# Changing a minibinder against a Rieske domain-containing protein

The target was a Rieske domain-containing protein from Bacteroidota.

Target sequence: MFLSCSDNSNEYDQILPNVSVEETIFLNNPEYLDLQIVGGWAYSKGGISGIVVYHSGIDSYVAFERAAPHIRPKACSQMYVKDGLIMICPCDDSRFSILDGAPLTDGIRYAAKQYRVVVLGNTLRITNY

Starting binder sequence: QEFPEFGPFTEAQLERHERRLRTWERVRRRMGGRARSPLARAIARLARDLARQLRYMRRQLEQQ

A model of the two together, with the target as the first chain:
Amino acid sequence: MFLSCSDNSNEYDQILPNVSVEETIFLNNPEYLDLQIVGGWAYSKGGISGIVVYHSGIDSYVAFERAAPHIRPKACSQMYVKDGLIMICPCDDSRFSILDGAPLTDGIRYAAKQYRVVVLGNTLRITNY
Amino acid sequence: QEFPEFGPFTEAQLERHERRLRTWERVRRRMGGRARSPLARAIARLARDLARQLRYMRRQLEQQ
């Protein structure tokens, strides 16, 4: 174990690049109508390899980076949603809970990267700040 | 309740999400009697919330 204070770098952060995220989703847009329903989800632009947005409870939404957290980004590491319950990485069939990003596959020590979601009337603001 | 006032909903949306609810119920059944796992409890909570919302949506469509 060691601690570094030289810059903002951390070995755990070297897998996924830090990118600025600021997306706005209008829930009444035909593209996003499924997000109005509990358990509904949609893909959004932004982040490293896209974002999955999920209606996780009555007034609750979560958003995750589609780039799997344990693989340097490439085409096969863009996760997809299965059954409205899990995200799957095509590279290695690893699985993550869409509810909290927790890995469901043994041996994976990273959770899916989560973005902040603020609900403003009929819009969602998704940010990493 | 606390669902945002969205709509009108279509029959296709309703049917898609009714299938999703059936899928989640099947997934829970395959987990057997392990209702205590965090995942099983989360699925049960989601299923209850979705079922409640689907009843609301069905009533809206019937008022058409």

Every structure and binding outcome described here was predicted by computation rather than measured.

## Q53M

As long as it carried Q53M, the binder was predicted to underperform the starting design, which served as the reference, or best design so far. In the binder's second helix, Q53 had rested against target I37 and hydrogen-bonded to the backbone of target Q36 and V38. Methionine touched I37 and V38 but formed neither bond, which probably explained the decline.

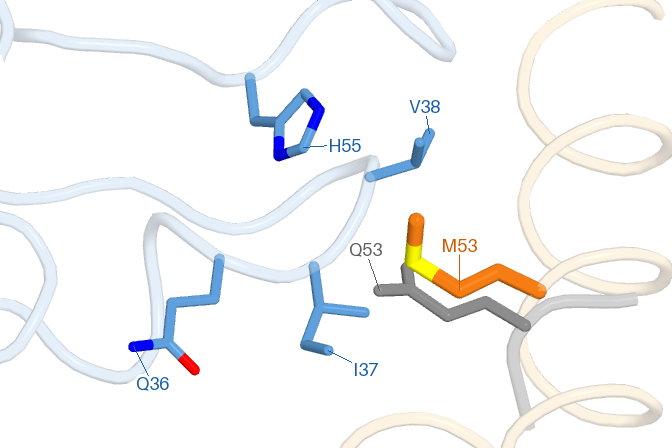
Q53M beside target Q36, I37 and V38, with the old side chain in gray, the new one in orange and target residues in blue. In every panel, a dashed line is a polar contact in that particular model; the description keeps to bonds found in a majority of the models.

## Q13V, R20Y and Q53T

Once these changes were made, the modelled grip was looser than the reference's. In the first helix, V13 only grazed the target, while Y20 traded arginine's backbone bond to target G39 for a hydrogen bond to W41 and contact with D83 and G84. Binder T53 lost glutamine's backbone bonds, one plausible cost among several.

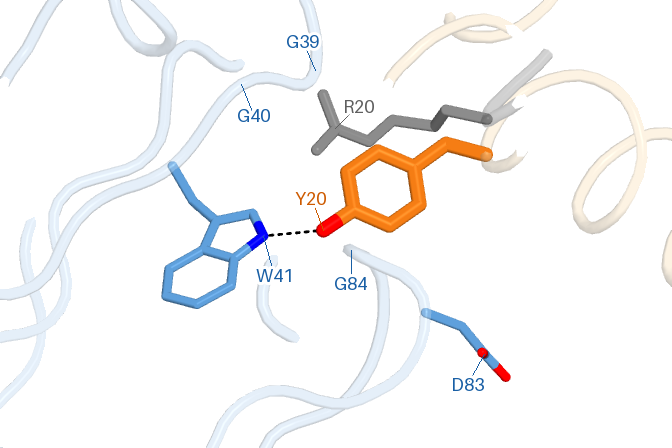
R20Y with target G39, W41, D83 and G84.

## R20T, D49W and L50V

With this trio, predicted binding went down sharply. Binder R20 had bonded to target G39, while D49 lay against target V38 and I58, and neighbouring L50 brushed I37 and V38. Tryptophan may have been too bulky there, but the variant could not be placed reliably.

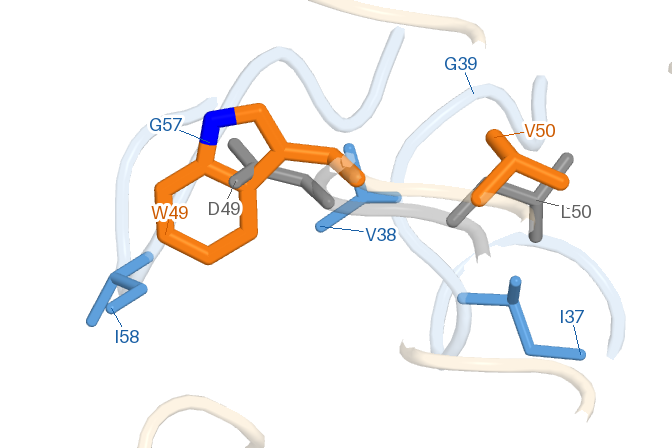
D49W and L50V near target I37, V38 and I58.

## E2R, F6Y and A42L

Given these changes, the binder was expected to bind worse. In its N-terminal loop, position 2 stayed peripheral, and Y6 kept phenylalanine's contact with target Q36 but lost L27, perhaps because a hydroxyl suited that nonpolar neighbour poorly. On the second helix, L42 reached target L99 more fully than alanine had, without rescuing the variant.

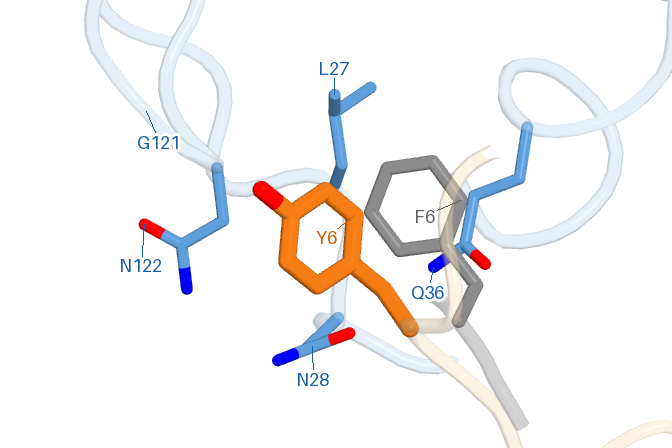
F6Y alongside target L27 and Q36.

## F6T, W24N and D49W

With all three included, the binder was predicted to trail the reference badly, and its position on the target was uncertain. Two aromatic rings had gone: F6, which touched target L27 and Q36, and first-helix W24, which covered target G39 and L85 and bonded to the D83 backbone. Either loss, or the bulk of D49W, could have contributed.

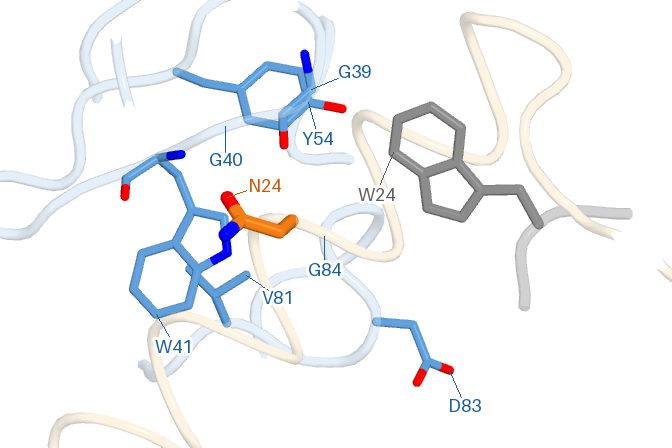
W24N near target G39, D83 and G84, with the variant laid onto the earlier design's pose.

## E2Y, F6I and L46E

After these changes, the computed hold was far weaker, with no dependable bound arrangement. Binder L46 had sat on the second helix against target S56 and L99, where partly burying a charge could be costly. The loop changes, including removal of the F6 ring, left the cause unresolved.

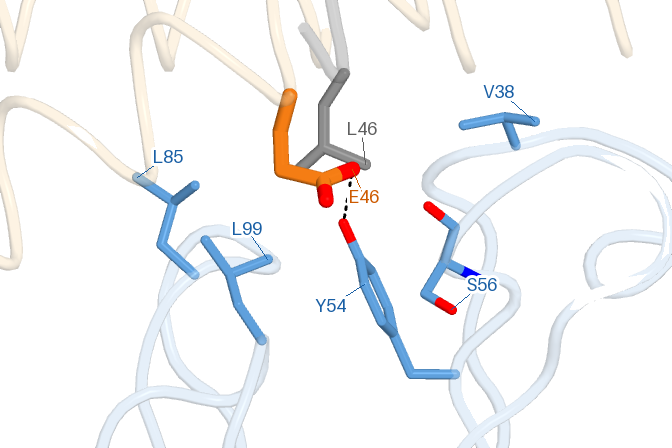
L46E among target Y54, S56 and L99.

## R16K, I43L and Q53N

Predicted binding fell with this set. On the first helix, K16 preserved the salt bridge to target D34, and on the second, L43 still met target L85. The shorter amide of N53 kept the backbone bond to target V38 but missed Q36. Binder R20 also gained a salt bridge to D34 while binder H17 lost its packing there, so no single cause stood out.

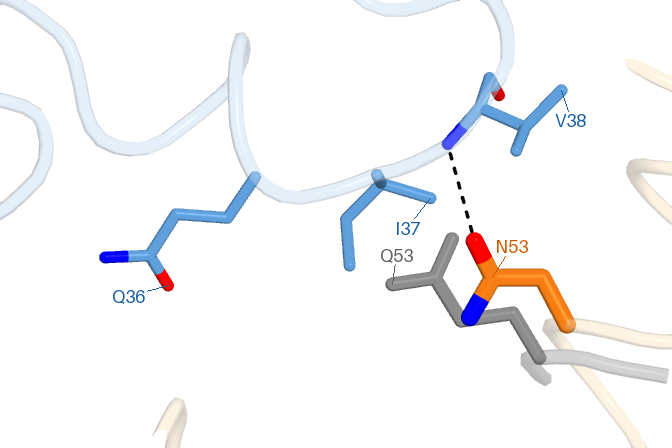
Q53N beside target Q36, I37 and V38.

## E2Q, R16Y and I43P

On receiving these changes, the binder was expected to bind less well. Q2 stayed at the fringe, and Y16 replaced the salt bridge to target D34 with a hydrogen bond and packing. P43 scarcely reached target L85, and proline may also have distorted the helix. Several other contacts shifted, including the loss of binder T23 against target D83.

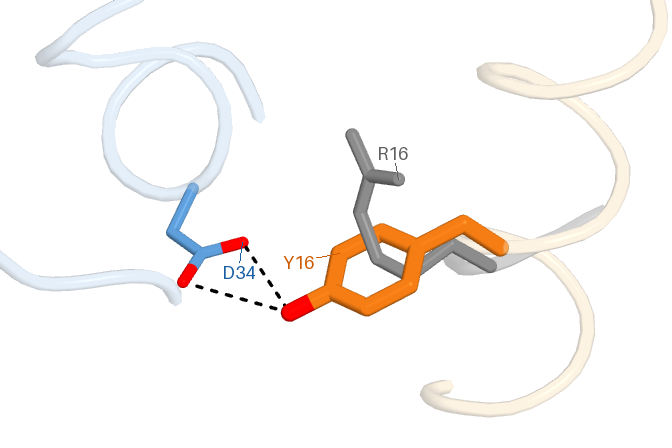
R16Y at target D34, with the old binder laid onto the new pose.

## F9Y, L46K and D49A

Carrying this combination, the binder was predicted to fall far short of the reference. The changes added a hydroxyl to the loop ring touching target I37, put a charge near target L99, and trimmed the side chain meeting target V38 and I58. No trustworthy complex emerged to show which mattered.

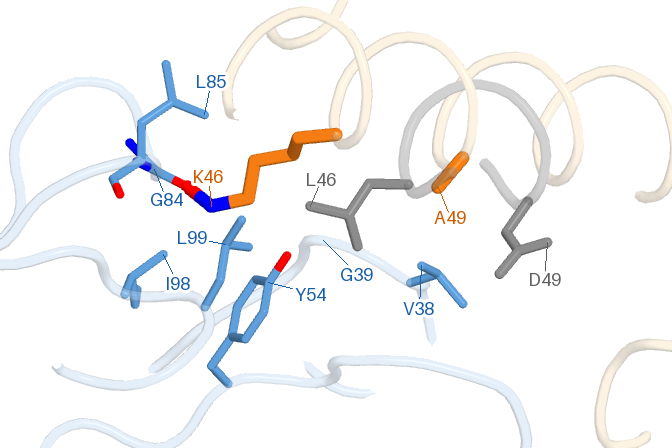
L46K and D49A with target V38, Y54, L85 and L99.

## Q53D

Once Q53D was made, the binder was predicted to grip more tightly, and this variant became the reference. Aspartate retained the contact with target I37 and the backbone bond to V38, while giving up the bond to Q36. Elsewhere, binder R16 gained packing against target D34, and binder F3 left target I58.

A charged carboxylate can accept a strong hydrogen bond from a backbone NH, which may explain the gain. Neutral asparagine had made similar contacts in a poorer variant, although alongside other changes.

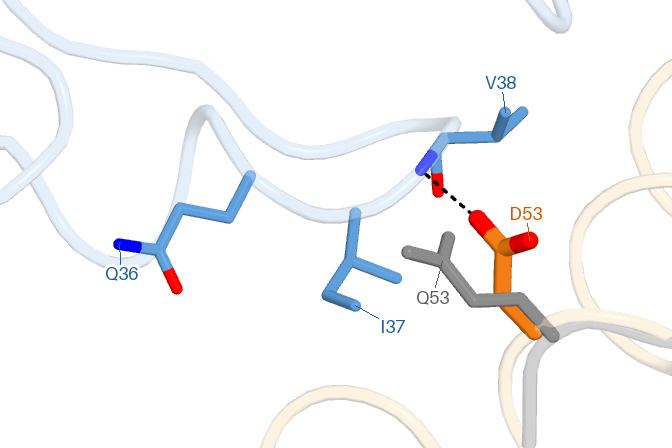
Q53D beside target Q36, I37 and V38.

## D49A

What happened with D49A was a steep drop in predicted binding. Alanine still touched target V38 but no longer reached I58, suggesting that this reach mattered. The effects also spread to the binder's loop, where F6 lost target L27 and G7 gained a backbone hydrogen bond to target Q36.

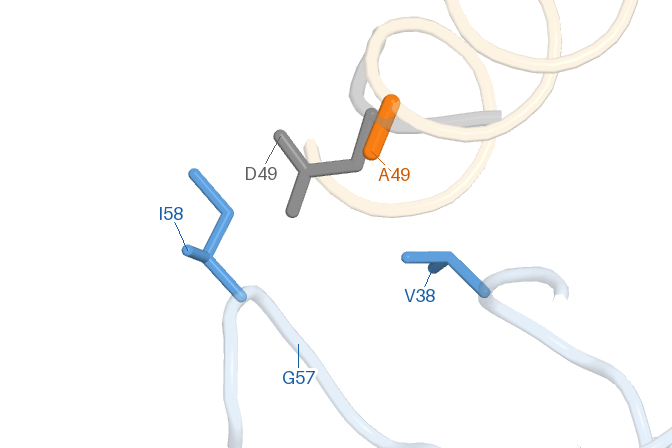
D49A near target V38, G57 and I58.

## P4R, R16K and W24K

Given these three changes, the binder was expected to bind better, and all were carried forward with D53 as the new reference. K16 maintained the salt bridge to target D34. K24 still lay against target L85, presumably through its hydrocarbon stem, but lacked tryptophan's contacts with G39 and D83.

R4 only skimmed the target, yet the loop's contacts rearranged. Binder F6 moved from target L27 and Q36 to I37, G7 bonded to target Q36, and F9 gained target L33. Binder R20 lost its bond to target G39. Removing proline may have freed the loop, or added positive charge may have suited this acidic target, but no change was tested alone.

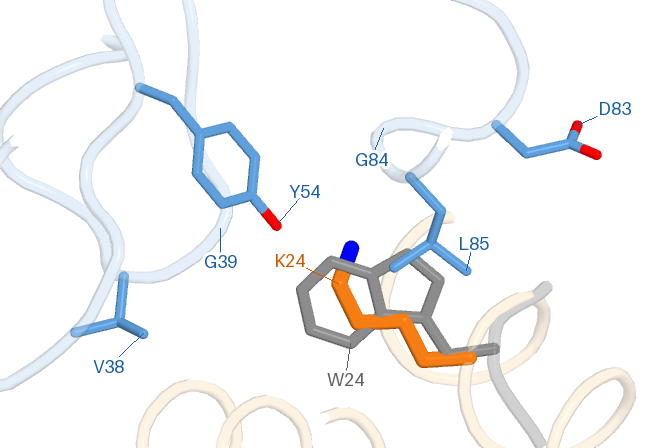
W24K with target G39, D83 and L85.

## A42R

With A42R included, the binder was predicted to track the reference closely. Arginine leaned on target L99, which alanine had hardly reached, but extra contact at this edge apparently added little.

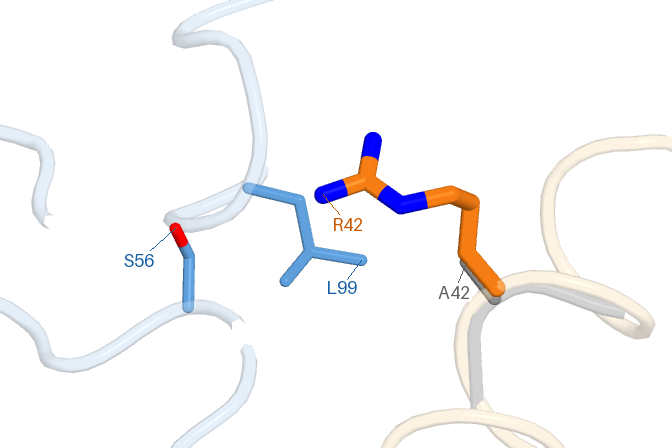
A42R beside target S56 and L99.

## K24F, A42R and D49A

Once these were in place, the modelled grip was about as tight as before, and the reference stayed. F24 added target G39 and G84 to its L85 contact, while R42 met target L99 and formed a salt bridge with D100. Binder A49 again lost target I58, and binder R20 lost its salt bridge to target D34. The gains may have offset D49A, or this reference may have depended less on D49.

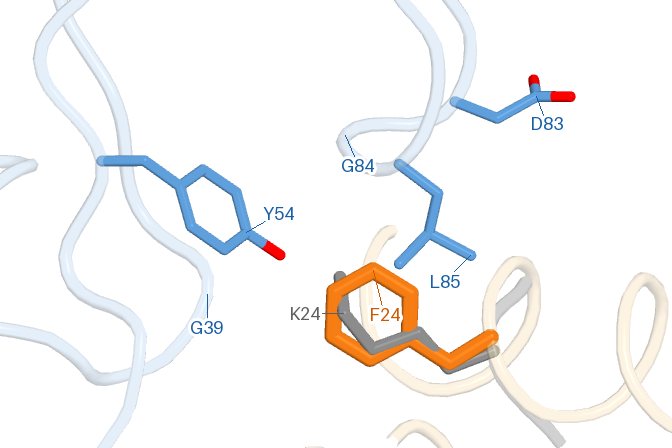
K24F with target G39, G84 and L85.

## T23R, R34H and D53Q

Computed binding went far down with this set. On the first helix, R23 turned a packing contact with target D83 into a salt bridge, while loop position 34 made no lasting contact either way. Q53 regained its bond to the target Q36 backbone, and the N-terminal loop reverted to its starting contacts. This fitted a preference for D53, without isolating it.

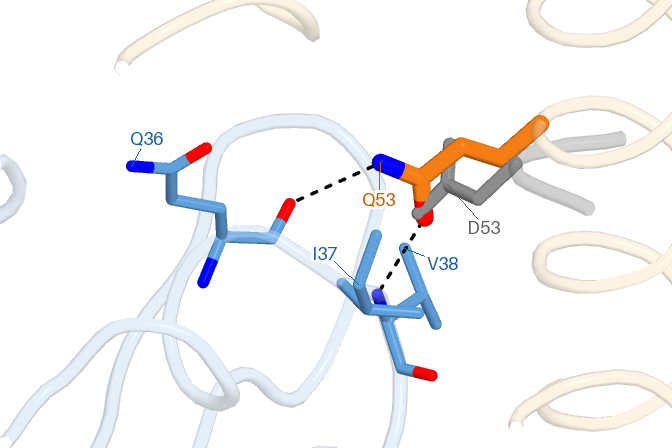
D53Q beside target Q36, I37 and V38.

## F6I, H17W and V27L

Given this trio, the binder was expected to bind much worse, and it could not be docked convincingly. First-helix H17 had hydrogen-bonded to target D34 and nestled against I37, a space tryptophan might overfill. Altering binder F6 at target I37, or binder V27 at target L85, could also have hurt.

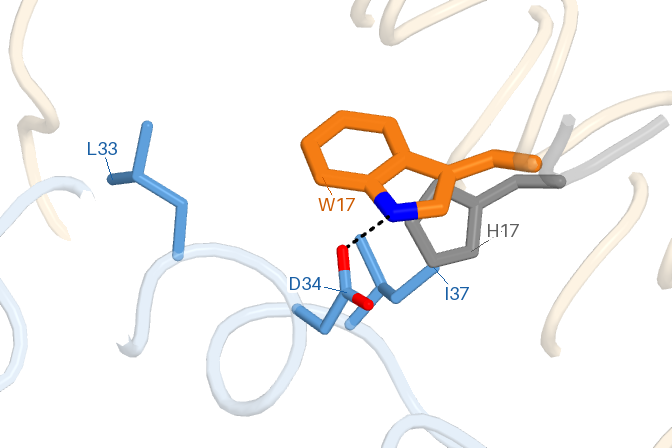
H17W among target L33, D34 and I37.

## R4L, F9Y and D53N

As long as it had these changes, the binder was predicted to lag far behind, with no reliable placement. R4L removed a peripheral charge, F9Y added polarity against target L33, Q36 and I37, and D53N neutralized the partner of the target V38 backbone. Their separate effects remained unknown.

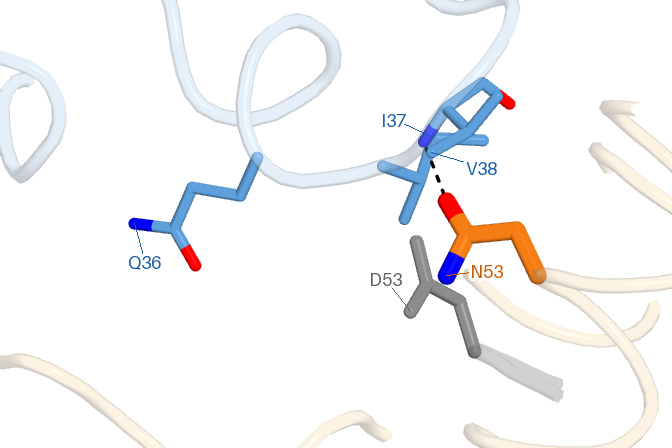
D53N beside target Q36, I37 and V38.

## I43A, D49E and R52I

After these second-helix changes, the predicted grip was much looser and the binding geometry unclear. I43 had contacted target L85, while D49 and R52 both met target I58. Disturbing both patches together may have left the helix poorly supported.

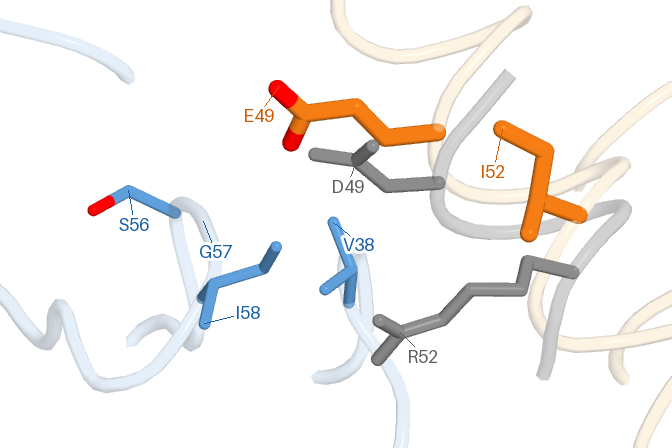
D49E and R52I near target V38 and I58.

## F9I, Q13M and L39W

With these changes, predicted binding dropped steeply, leaving no credible complex to inspect. Binder Q13 and L39 had only brushed target L33 and L99, respectively, whereas F9 covered target L33, Q36 and I37. Losing that ring was a plausible cause, as was crowding by W39.

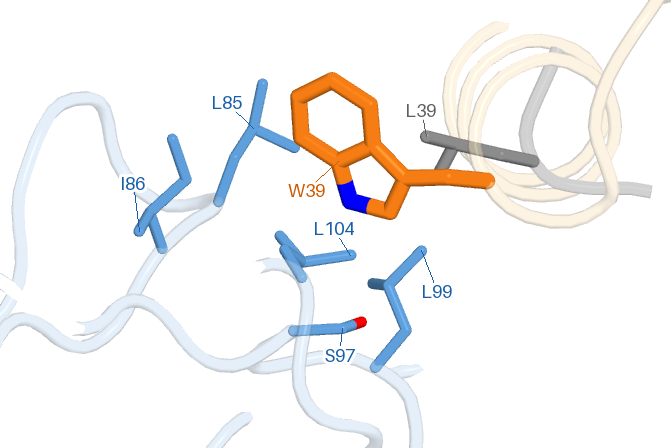
L39W near target L85, L99 and L104.

## The resulting design

The best design overall combined P4R, R16K, W24K and Q53D. It was predicted to bind better than the start, with a confidently modelled interface.

Final binder sequence: QEFREFGPFTEAQLEKHERRLRTKERVRRRMGGRARSPLARAIARLARDLARDLRYMRRQLEQQ

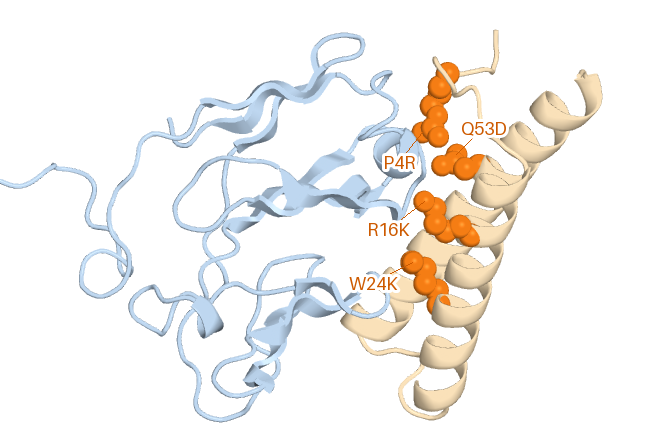
The whole final complex, with the target in pale blue, the binder in pale orange and side chains that differ from the start as orange spheres.

## What this target wants from a binder

The predictions favored surrounding target I37 with binder F6, F9, H17 and M57, plus an aspartate at 53 bonded to the target V38 backbone. Q53D was the only improvement isolated as a single change. Target D34 was served by positive side chains at binder 16 and 20 and a hydrogen bond from H17.

Target L85 was covered by hydrocarbon from binder K24, V27 and I43, and position 24 did not need to be aromatic. The favored second helix kept nonpolar L46 against target Y54, S56 and L99, with D49 and R52 against target I58.

The predictions argued against replacing D49 with alanine on its own, or giving up the backbone bond at 53. Charges at 46, tryptophan at 17 or 49, proline at 43, and replacements for F6 or F9 also looked worth avoiding, although each appeared only in combinations. Extra contact alone, as at binder position 42, did not ensure better predicted binding.